# Antibody substitutions against a DUF2087 protein

The target, a DUF2087 domain-containing protein from Oscillospiraceae: MTAPELSAQEKERILRGAVSSLSPLRLKVLPSKTAKKLVVLEAVAELFYPGETYTQAEVNARLEEIYPDPVTLRRDLVDFHFLCRTSDGARYWRPEPMQK

The starting antibody Fv: VH: DVQLQESGPSLVKPSQTLSLTCSVTGDSVADGIYSWIRKFPGNRLEYMGYVDYWGEIYYNPSLKSRISITRDTSKNQYYLDLNSVTTEDTATYYCANDPLGYWGQGTLVTVSA VL: DIVLTQSPATLSVTPGNSVSLSCRASQSIGDSLHWYQQKSHESPRLLIKYASTLESGIPSRFRGRGRGTRFRLSINSVETEDFGMYFCQQSAELPYTFGGGTKLEIK

Structure prediction before any mutation:
Amino acid sequence: MTAPELSAQEKERILRGAVSSLSPLRLKVLPSKTAKKLVVLEAVAELFYPGETYTQAEVNARLEEIYPDPVTLRRDLVDFHFLCRTSDGARYWRPEPMQK
Amino acid sequence: DVQLQESGPSLVKPSQTLSLTCSVTGDSVADGIYSWIRKFPGNRLEYMGYVDYWGEIYYNPSLKSRISITRDTSKNQYYLDLNSVTTEDTATYYCANDPLGYWGQGTLVTVSA
Amino acid sequence: DIVLTQSPATLSVTPGNSVSLSCRASQSIGDSLHWYQQKSHESPRLLIKYASTLESGIPSRFRGRGRGTRFRLSINSVETEDFGMYFCQQSAELPYTFGGGTKLEIK
Repeated sequence: MTAPELSAQEKERILRGAVSSLSPLRLKVLPSKTAKKLVVLEAVAELFYPGETYTQAEVNARLEEIYPDPVTLRRDLVDFHFLCRTSDGARYWRPEPMQK
Repeated sequence: DVQLQESGPSLVKPSQTLSLTCSVTGDSVADGIYSWIRKFPGNRLEYMGYVDYWGEIYYNPSLKSRISITRDTSKNQYYLDLNSVTTEDTATYYCANDPLGYWGQGTLVTVSA
Repeated sequence: DIVLTQSPATLSVTPGNSVSLSCRASQSIGDSLHWYQQKSHESPRLLIKYASTLESGIPSRFRGRGRGTRFRLSINSVETEDFGMYFCQQSAELPYTFGGGTKLEIK
């Protein structure tokens, strides 16, 4: 069983409550509730391209454009499996979606 | 905010399957990463595995042939099965919400003939 | 697996004094090191995440520092409620691993 899907309408409502802008993406709040946090993190992860790797500084720089605390956001992206990294934190990348 | 509680038998015989349930309140098991950890006599902790919000599973390679983690989102529960137990599997078993900020109370499971 | 070595195994202290606990990783883990307290008959309680970030609700007398392979937890002016076991845990790679613990005890 895969993770249950939120409706597109529900995801949009959560996202609009958390952002000051969608394009460009700007967060006004990082939700503390996990369900809402996952919606926000999914949107933030789209700033990273599959097949590319990034240094920690490059990740932080991209996230700083979105939210004043890029370290918290980066840690959440890793903790909730939206980004992968090497054990020493030298490289970050977006996990590949599972193919059928 | 998130509360977790383990339940299951406190005594299991060698060669049987140890089966535990974690009941989750305050959040949905479908919206997080939920893990099992055990603490052996002598205070050694072992991370056993997780089920994430996509339903993806991780098992510690030390247990991979014996461990199964599943979930039931309609009951807001997730489960541990550990097959072919020995007395060395005697431990306190915890369920937890990653990044391991919320832990259940723990349940002691003794494996004894 | 990444091995975490905690020292000392036991640390005896008079309340009011300050202590420091050590955790060493077998390879660099950046700042992906977390500290837990476990008192008798309780579940582990997260104190410090990512080496130095104090968890909400944890008293400011707790302080973490370190990066790479060497980490320390400091408790400034130990209170009677602080006695118990302390564990470090790494989240740099799976399986996550824990240190063997430091027992903080009175006197």

The site combines helical target residues, including T34, A35, L38, R75, D79 and F80, with loops at the N-terminus and around H81, F82, R85 and S87. Binder residues are marked HC (heavy chain) or LC (light chain) and numbered sequentially along each chain; unmarked residues are the target's. All structures and binding outcomes here are computed, not measured. Each mutant is made from, and compared with, the incumbent: the best design so far.

## 1. HC Y53H

HC Y53, in CDR-H2, rests against L38 and F82 and hydrogen-bonds to the F80 backbone. Would ordering HC Y53H give me a better binder?

Result: No, a far worse one is predicted, and the starting design stays. No reliable pose emerges. Histidine's smaller, more polar ring probably covers this hydrophobic patch poorly.

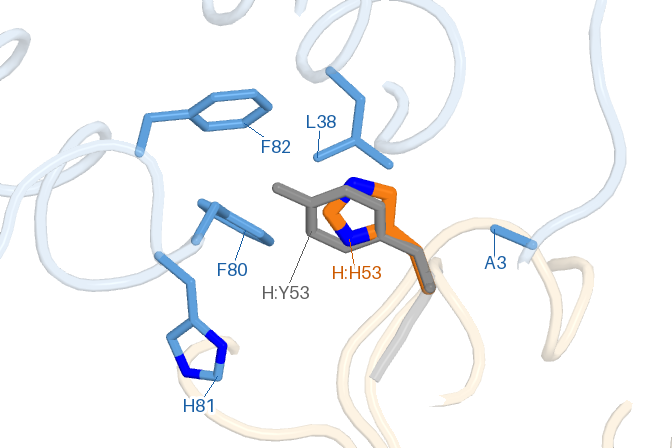
HC Y53H overlaid on the earlier pose near L38, F80 and F82, with the old side chain gray, the new orange and target residues blue. Here and below, any dashes link polar atoms that lie close in one sampled model; only those that persist from model to model count as bonds in the text.

## 2. HC D31Y

HC D31, in CDR-H1, touches A35. Does tyrosine here make a better binder?

Result: Yes, predicted binding improves greatly, and this mutant becomes the incumbent. The tyrosine lies against P4, T34, A35 and L38 and hydrogen-bonds to the P4 backbone. A ring likely suits this largely nonpolar surface better than a short, charged side chain.

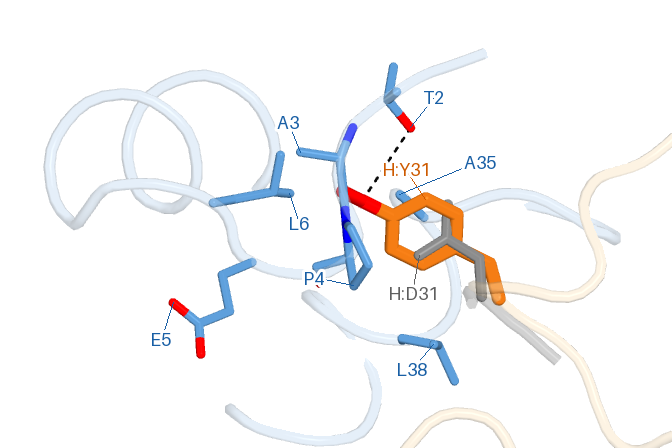
HC D31Y with target P4, A35 and L38.

## 3. LC S32T and LC S91Q

LC S32 (CDR-L1) hydrogen-bonds to R85, which LC S91 (CDR-L3) only grazes. Does the double mutant bind better or worse?

Result: Neither; the prediction is about the same, so the incumbent stays. Threonine keeps the bond and adds packing, while glutamine remains marginal. Elsewhere, LC K49 gains a salt bridge to D79 and S87 swaps hydrogen-bond partners, with no evident net benefit.

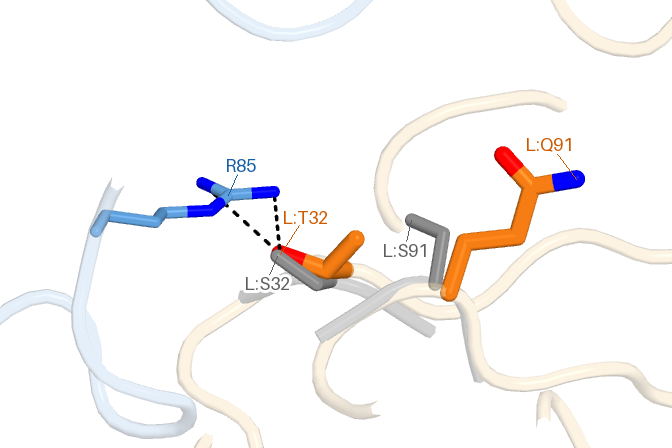
LC S32T and LC S91Q with target R85.

## 4. HC P99Q

HC P99, in CDR-H3, sits against D79. Is HC P99Q a gain, a loss or neutral for binding?

Result: A large predicted loss, so proline stays. Glutamine still meets D79, and HC D98 now reaches F80; the contacts do not explain the drop.

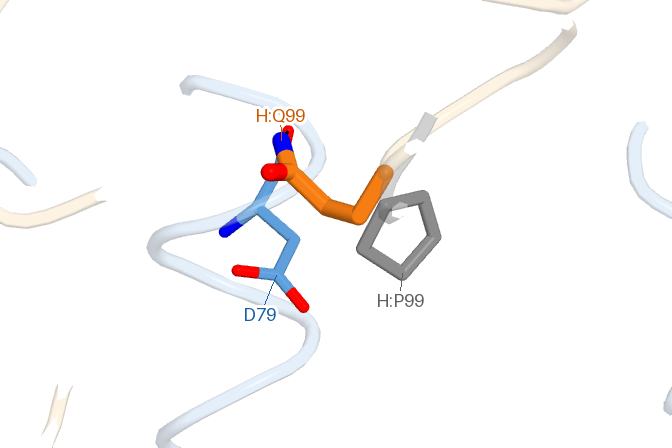
HC P99Q with target D79.

## 5. HC A30I and HC Y31D

In CDR-H1, HC A30 touches P4, while HC Y31 bonds to the P4 backbone and covers T34, A35 and L38. How does this pair of substitutions change binding?

Result: It sharply erodes predicted binding and is discarded. The complex cannot be modelled with confidence. Losing the tyrosine is a plausible cause, given mutant 2, but isoleucine's own effect is unknown.

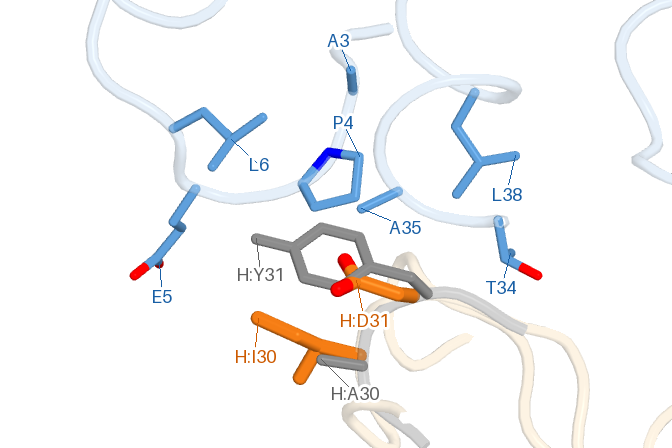
HC A30I and HC Y31D with target P4, T34, A35 and L38.

## 6. LC Y50E and LC S91W

LC Y50, in CDR-L2, leans on R75 and hydrogen-bonds to D79; LC S91 brushes R85. Would ordering this mutant give me a better binder?

Result: No, it is predicted to be much worse, with no dependable pose, and the incumbent stands. Glutamate may repel D79, or tryptophan may crowd R85; the effects are not separated.

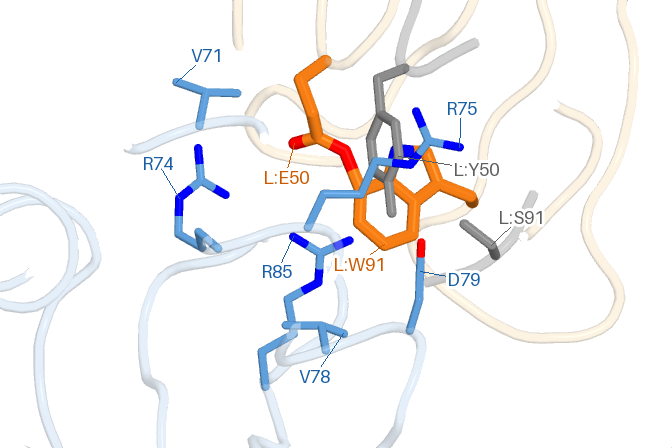
LC Y50E and LC S91W with target R75, D79 and R85.

## 7. LC I29V, LC T53V and LC A92Q

LC I29 (CDR-L1) skims S87 and D88, LC T53 (CDR-L2) hydrogen-bonds to R75, and LC A92 (CDR-L3) contacts S87. Do these substitutions make a better binder?

Result: No, a far worse one by prediction, and none is kept. The pose shifts: LC V29 loses steady contact, LC V53 only grazes R75, and LC Q92 and HC W54 bond to the backbones of S87 and H81, respectively. Valine cannot replace threonine's hydrogen bond, which may contribute.

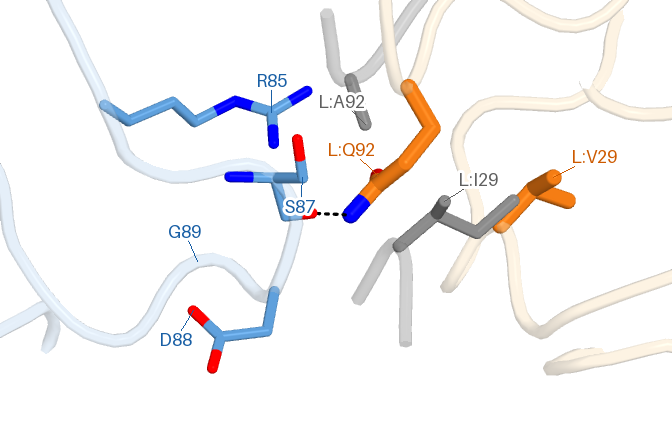
LC A92Q and LC I29V with target R85, S87 and D88.

## 8. LC Y50F

Phenylalanine would keep the LC Y50 ring, which meets R75, but drop the hydroxyl available to D79. Does this mutant bind better or worse than the incumbent?

Result: Worse; predicted binding drops steeply, and tyrosine stays. No convincing pose remains, suggesting that the hydrogen bond to D79 is an anchor.

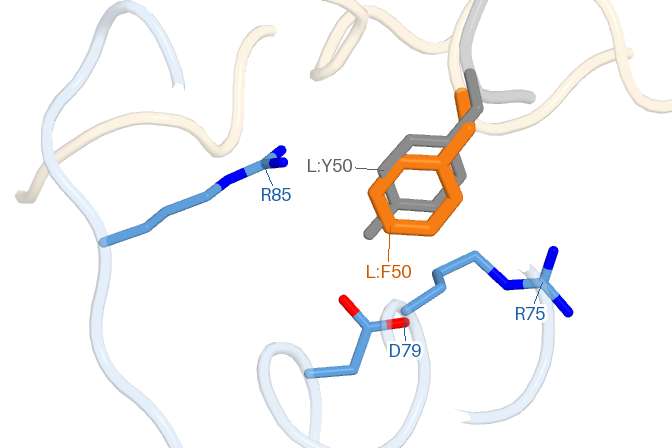
LC Y50F with target R75, D79 and R85.

## 9. HC Y50V, HC Y53F and LC Y50I

In CDR-H2, HC Y50 touches H81 and HC Y53 covers L38 and F82; LC Y50 engages R75 and D79. Is replacing all three a gain, a loss or neutral?

Result: A large predicted loss, with an uncertain pose, so all three stay. Removing the LC Y50 hydroxyl could suffice, as in mutant 8, which leaves the HC substitutions unjudged.

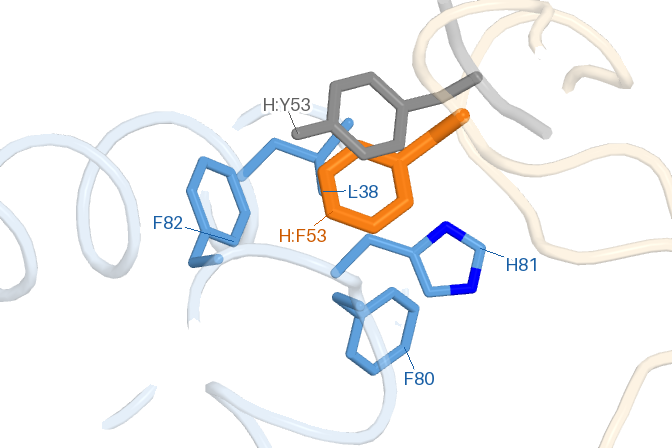
HC Y53F overlaid on the earlier pose near target L38, H81 and F82.

## 10. HC E56R and LC S32T

HC E56, in CDR-H2, lies against M98, and LC S32 hydrogen-bonds to R85. How does this pair change binding?

Result: It boosts predicted binding, giving a new incumbent. Arginine still contacts M98, while threonine packs against R85 without the hydrogen bond. The charge reversal or the added methyl group may help, but neither is tested alone.

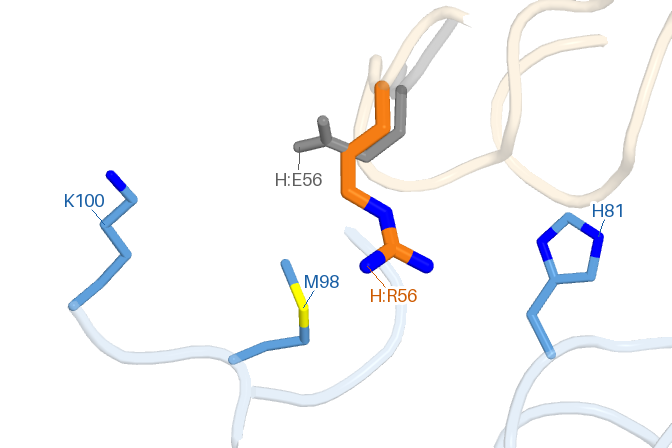
HC E56R with target H81, M98 and K100.

## 11. HC W54F and HC P99Q

HC W54, in CDR-H2, rests on F82 and M98, and HC P99 on D79. Would ordering this mutant give me a better binder?

Result: No, an equivalent one is predicted, and the incumbent holds. Phenylalanine meets H81 and F82, and glutamine adds a bond to the D79 backbone. Other hydrogen bonds form at HC Y31 and HC D98 but break at HC D27 and HC Y53, perhaps cancelling out.

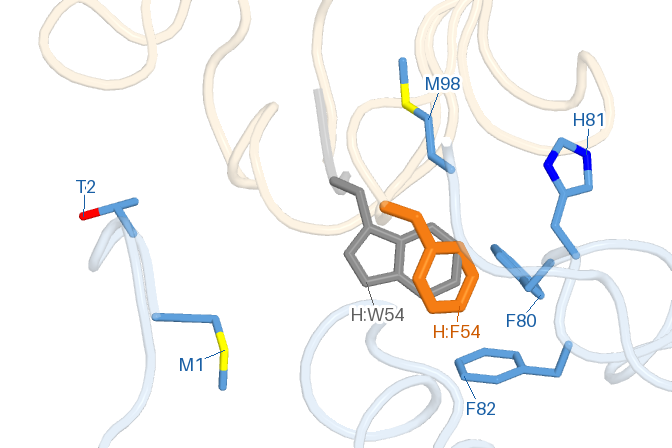
HC W54F with target H81, F82 and M98.

## 12. HC P99Q

HC P99 still touches D79, now in a design carrying HC R56 and LC T32. Does glutamine alone make this binder better?

Result: No, predicted binding is essentially no different, and proline stays. Glutamine contacts D79 and HC D98 reaches F80, as in mutant 4. The cost seems to depend on the surrounding sequence, though these contacts do not show why.

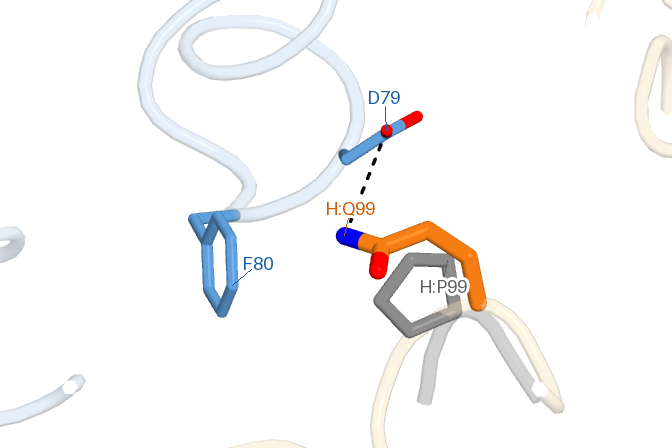
HC P99Q with target D79 and F80.

## 13. HC Y31D and HC R56E

Here HC Y31 contacts A3, L6, T34 and A35, and HC R56 contacts M98. Is binding better or worse with both starting residues restored?

Result: Worse; predicted binding falls greatly, no trustworthy pose appears, and the incumbent remains. Lost tyrosine packing would fit mutants 2 and 5, though losing arginine may also matter.

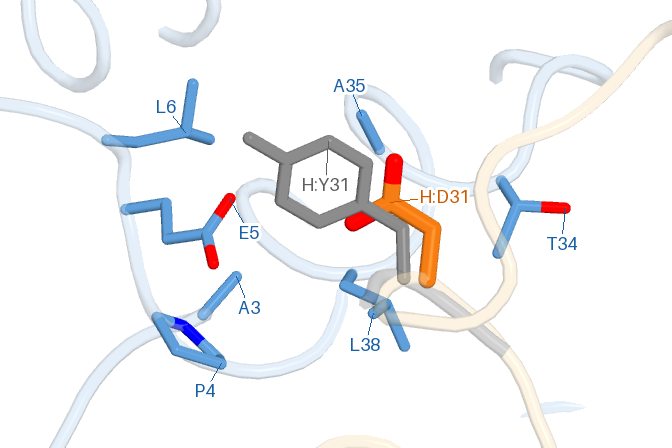
HC Y31D overlaid on the earlier pose near target A3, L6, T34 and A35.

## 14. LC S28K, LC I29M and LC G30I

The three original CDR-L1 residues only skim S87 and D88. Is replacing them a gain, a loss or neutral?

Result: A predicted gain, and all three substitutions carry forward. LC K28 and LC M29 remain peripheral, but LC I30 nestles against R85, S87, D88 and G89, its backbone bonding to that of S87. LC S91 and LC A92 gain backbone hydrogen bonds to R85. Isoleucine plausibly fills space that glycine leaves empty, although its contribution is not isolated.

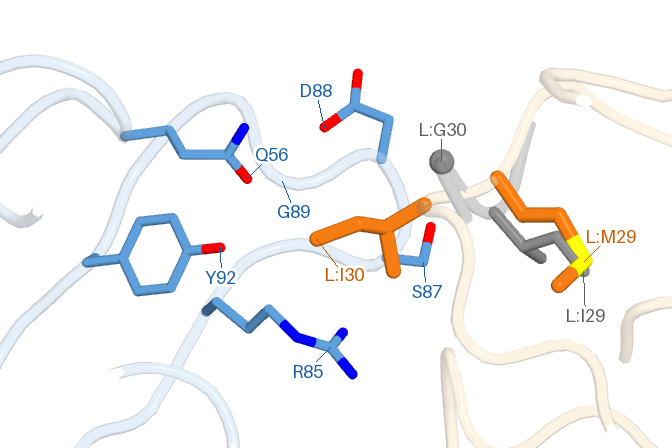
LC G30I and LC I29M with target R85, S87, D88 and G89.

## 15. HC P99Q and LC I30V

HC P99 now rests on F80, and LC I30 lies along the R85–G89 loop. How does this pair change binding?

Result: It leaves predicted binding about as is, and neither substitution is kept. Glutamine meets D79, while HC D27 and HC Y31 lose contact with T34. Valine retains R85, D88 and the S87 backbone bond, which may be enough.

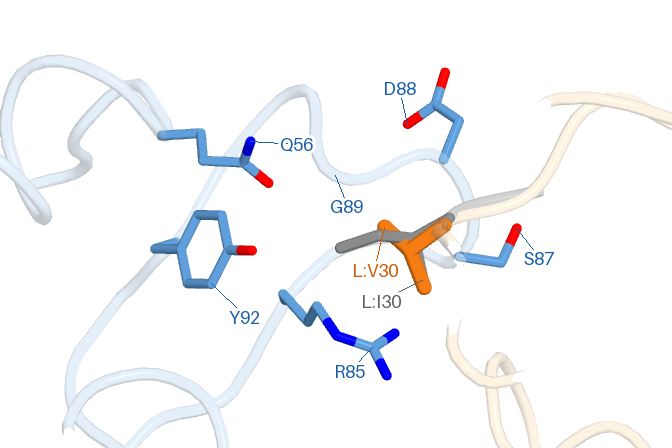
LC I30V with target R85, S87 and D88.

## What does this target want from a binder?

The overall best is mutant 14, predicted to bind far better than the start: VH: DVQLQESGPSLVKPSQTLSLTCSVTGDSVAYGIYSWIRKFPGNRLEYMGYVDYWGRIYYNPSLKSRISITRDTSKNQYYLDLNSVTTEDTATYYCANDPLGYWGQGTLVTVSA VL: DIVLTQSPATLSVTPGNSVSLSCRASQKMIDTLHWYQQKSHESPRLLIKYASTLESGIPSRFRGRGRGTRFRLSINSVETEDFGMYFCQQSAELPYTFGGGTKLEIK

It carries HC D31Y, HC E56R, LC S28K, LC I29M, LC G30I and LC S32T, and its interface is confidently modelled.

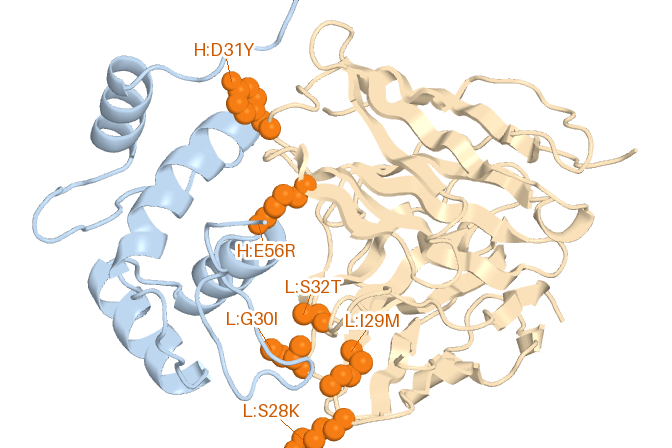
The final complex, with the target pale blue, the binder pale orange and side chains that differ from the start as orange spheres.

The predictions most clearly favor tyrosines that combine packing with hydrogen bonding: HC Y31 against P4 and the T34–L38 helix, HC Y53 at L38, F80 and F82, and LC Y50 at R75 and D79. Supporting them, HC D52 and HC R56 hydrogen-bond to H81, and LC D31 forms a salt bridge with R75. Evidence from combined substitutions also favors a branched hydrophobic residue at LC position 30, and HC R56 together with LC T32.

The predictions argue against aspartate at HC position 31, histidine at HC position 53 and losing the LC Y50 hydroxyl. Proline is the safer choice at HC position 99, where mutants with glutamine are at best neutral.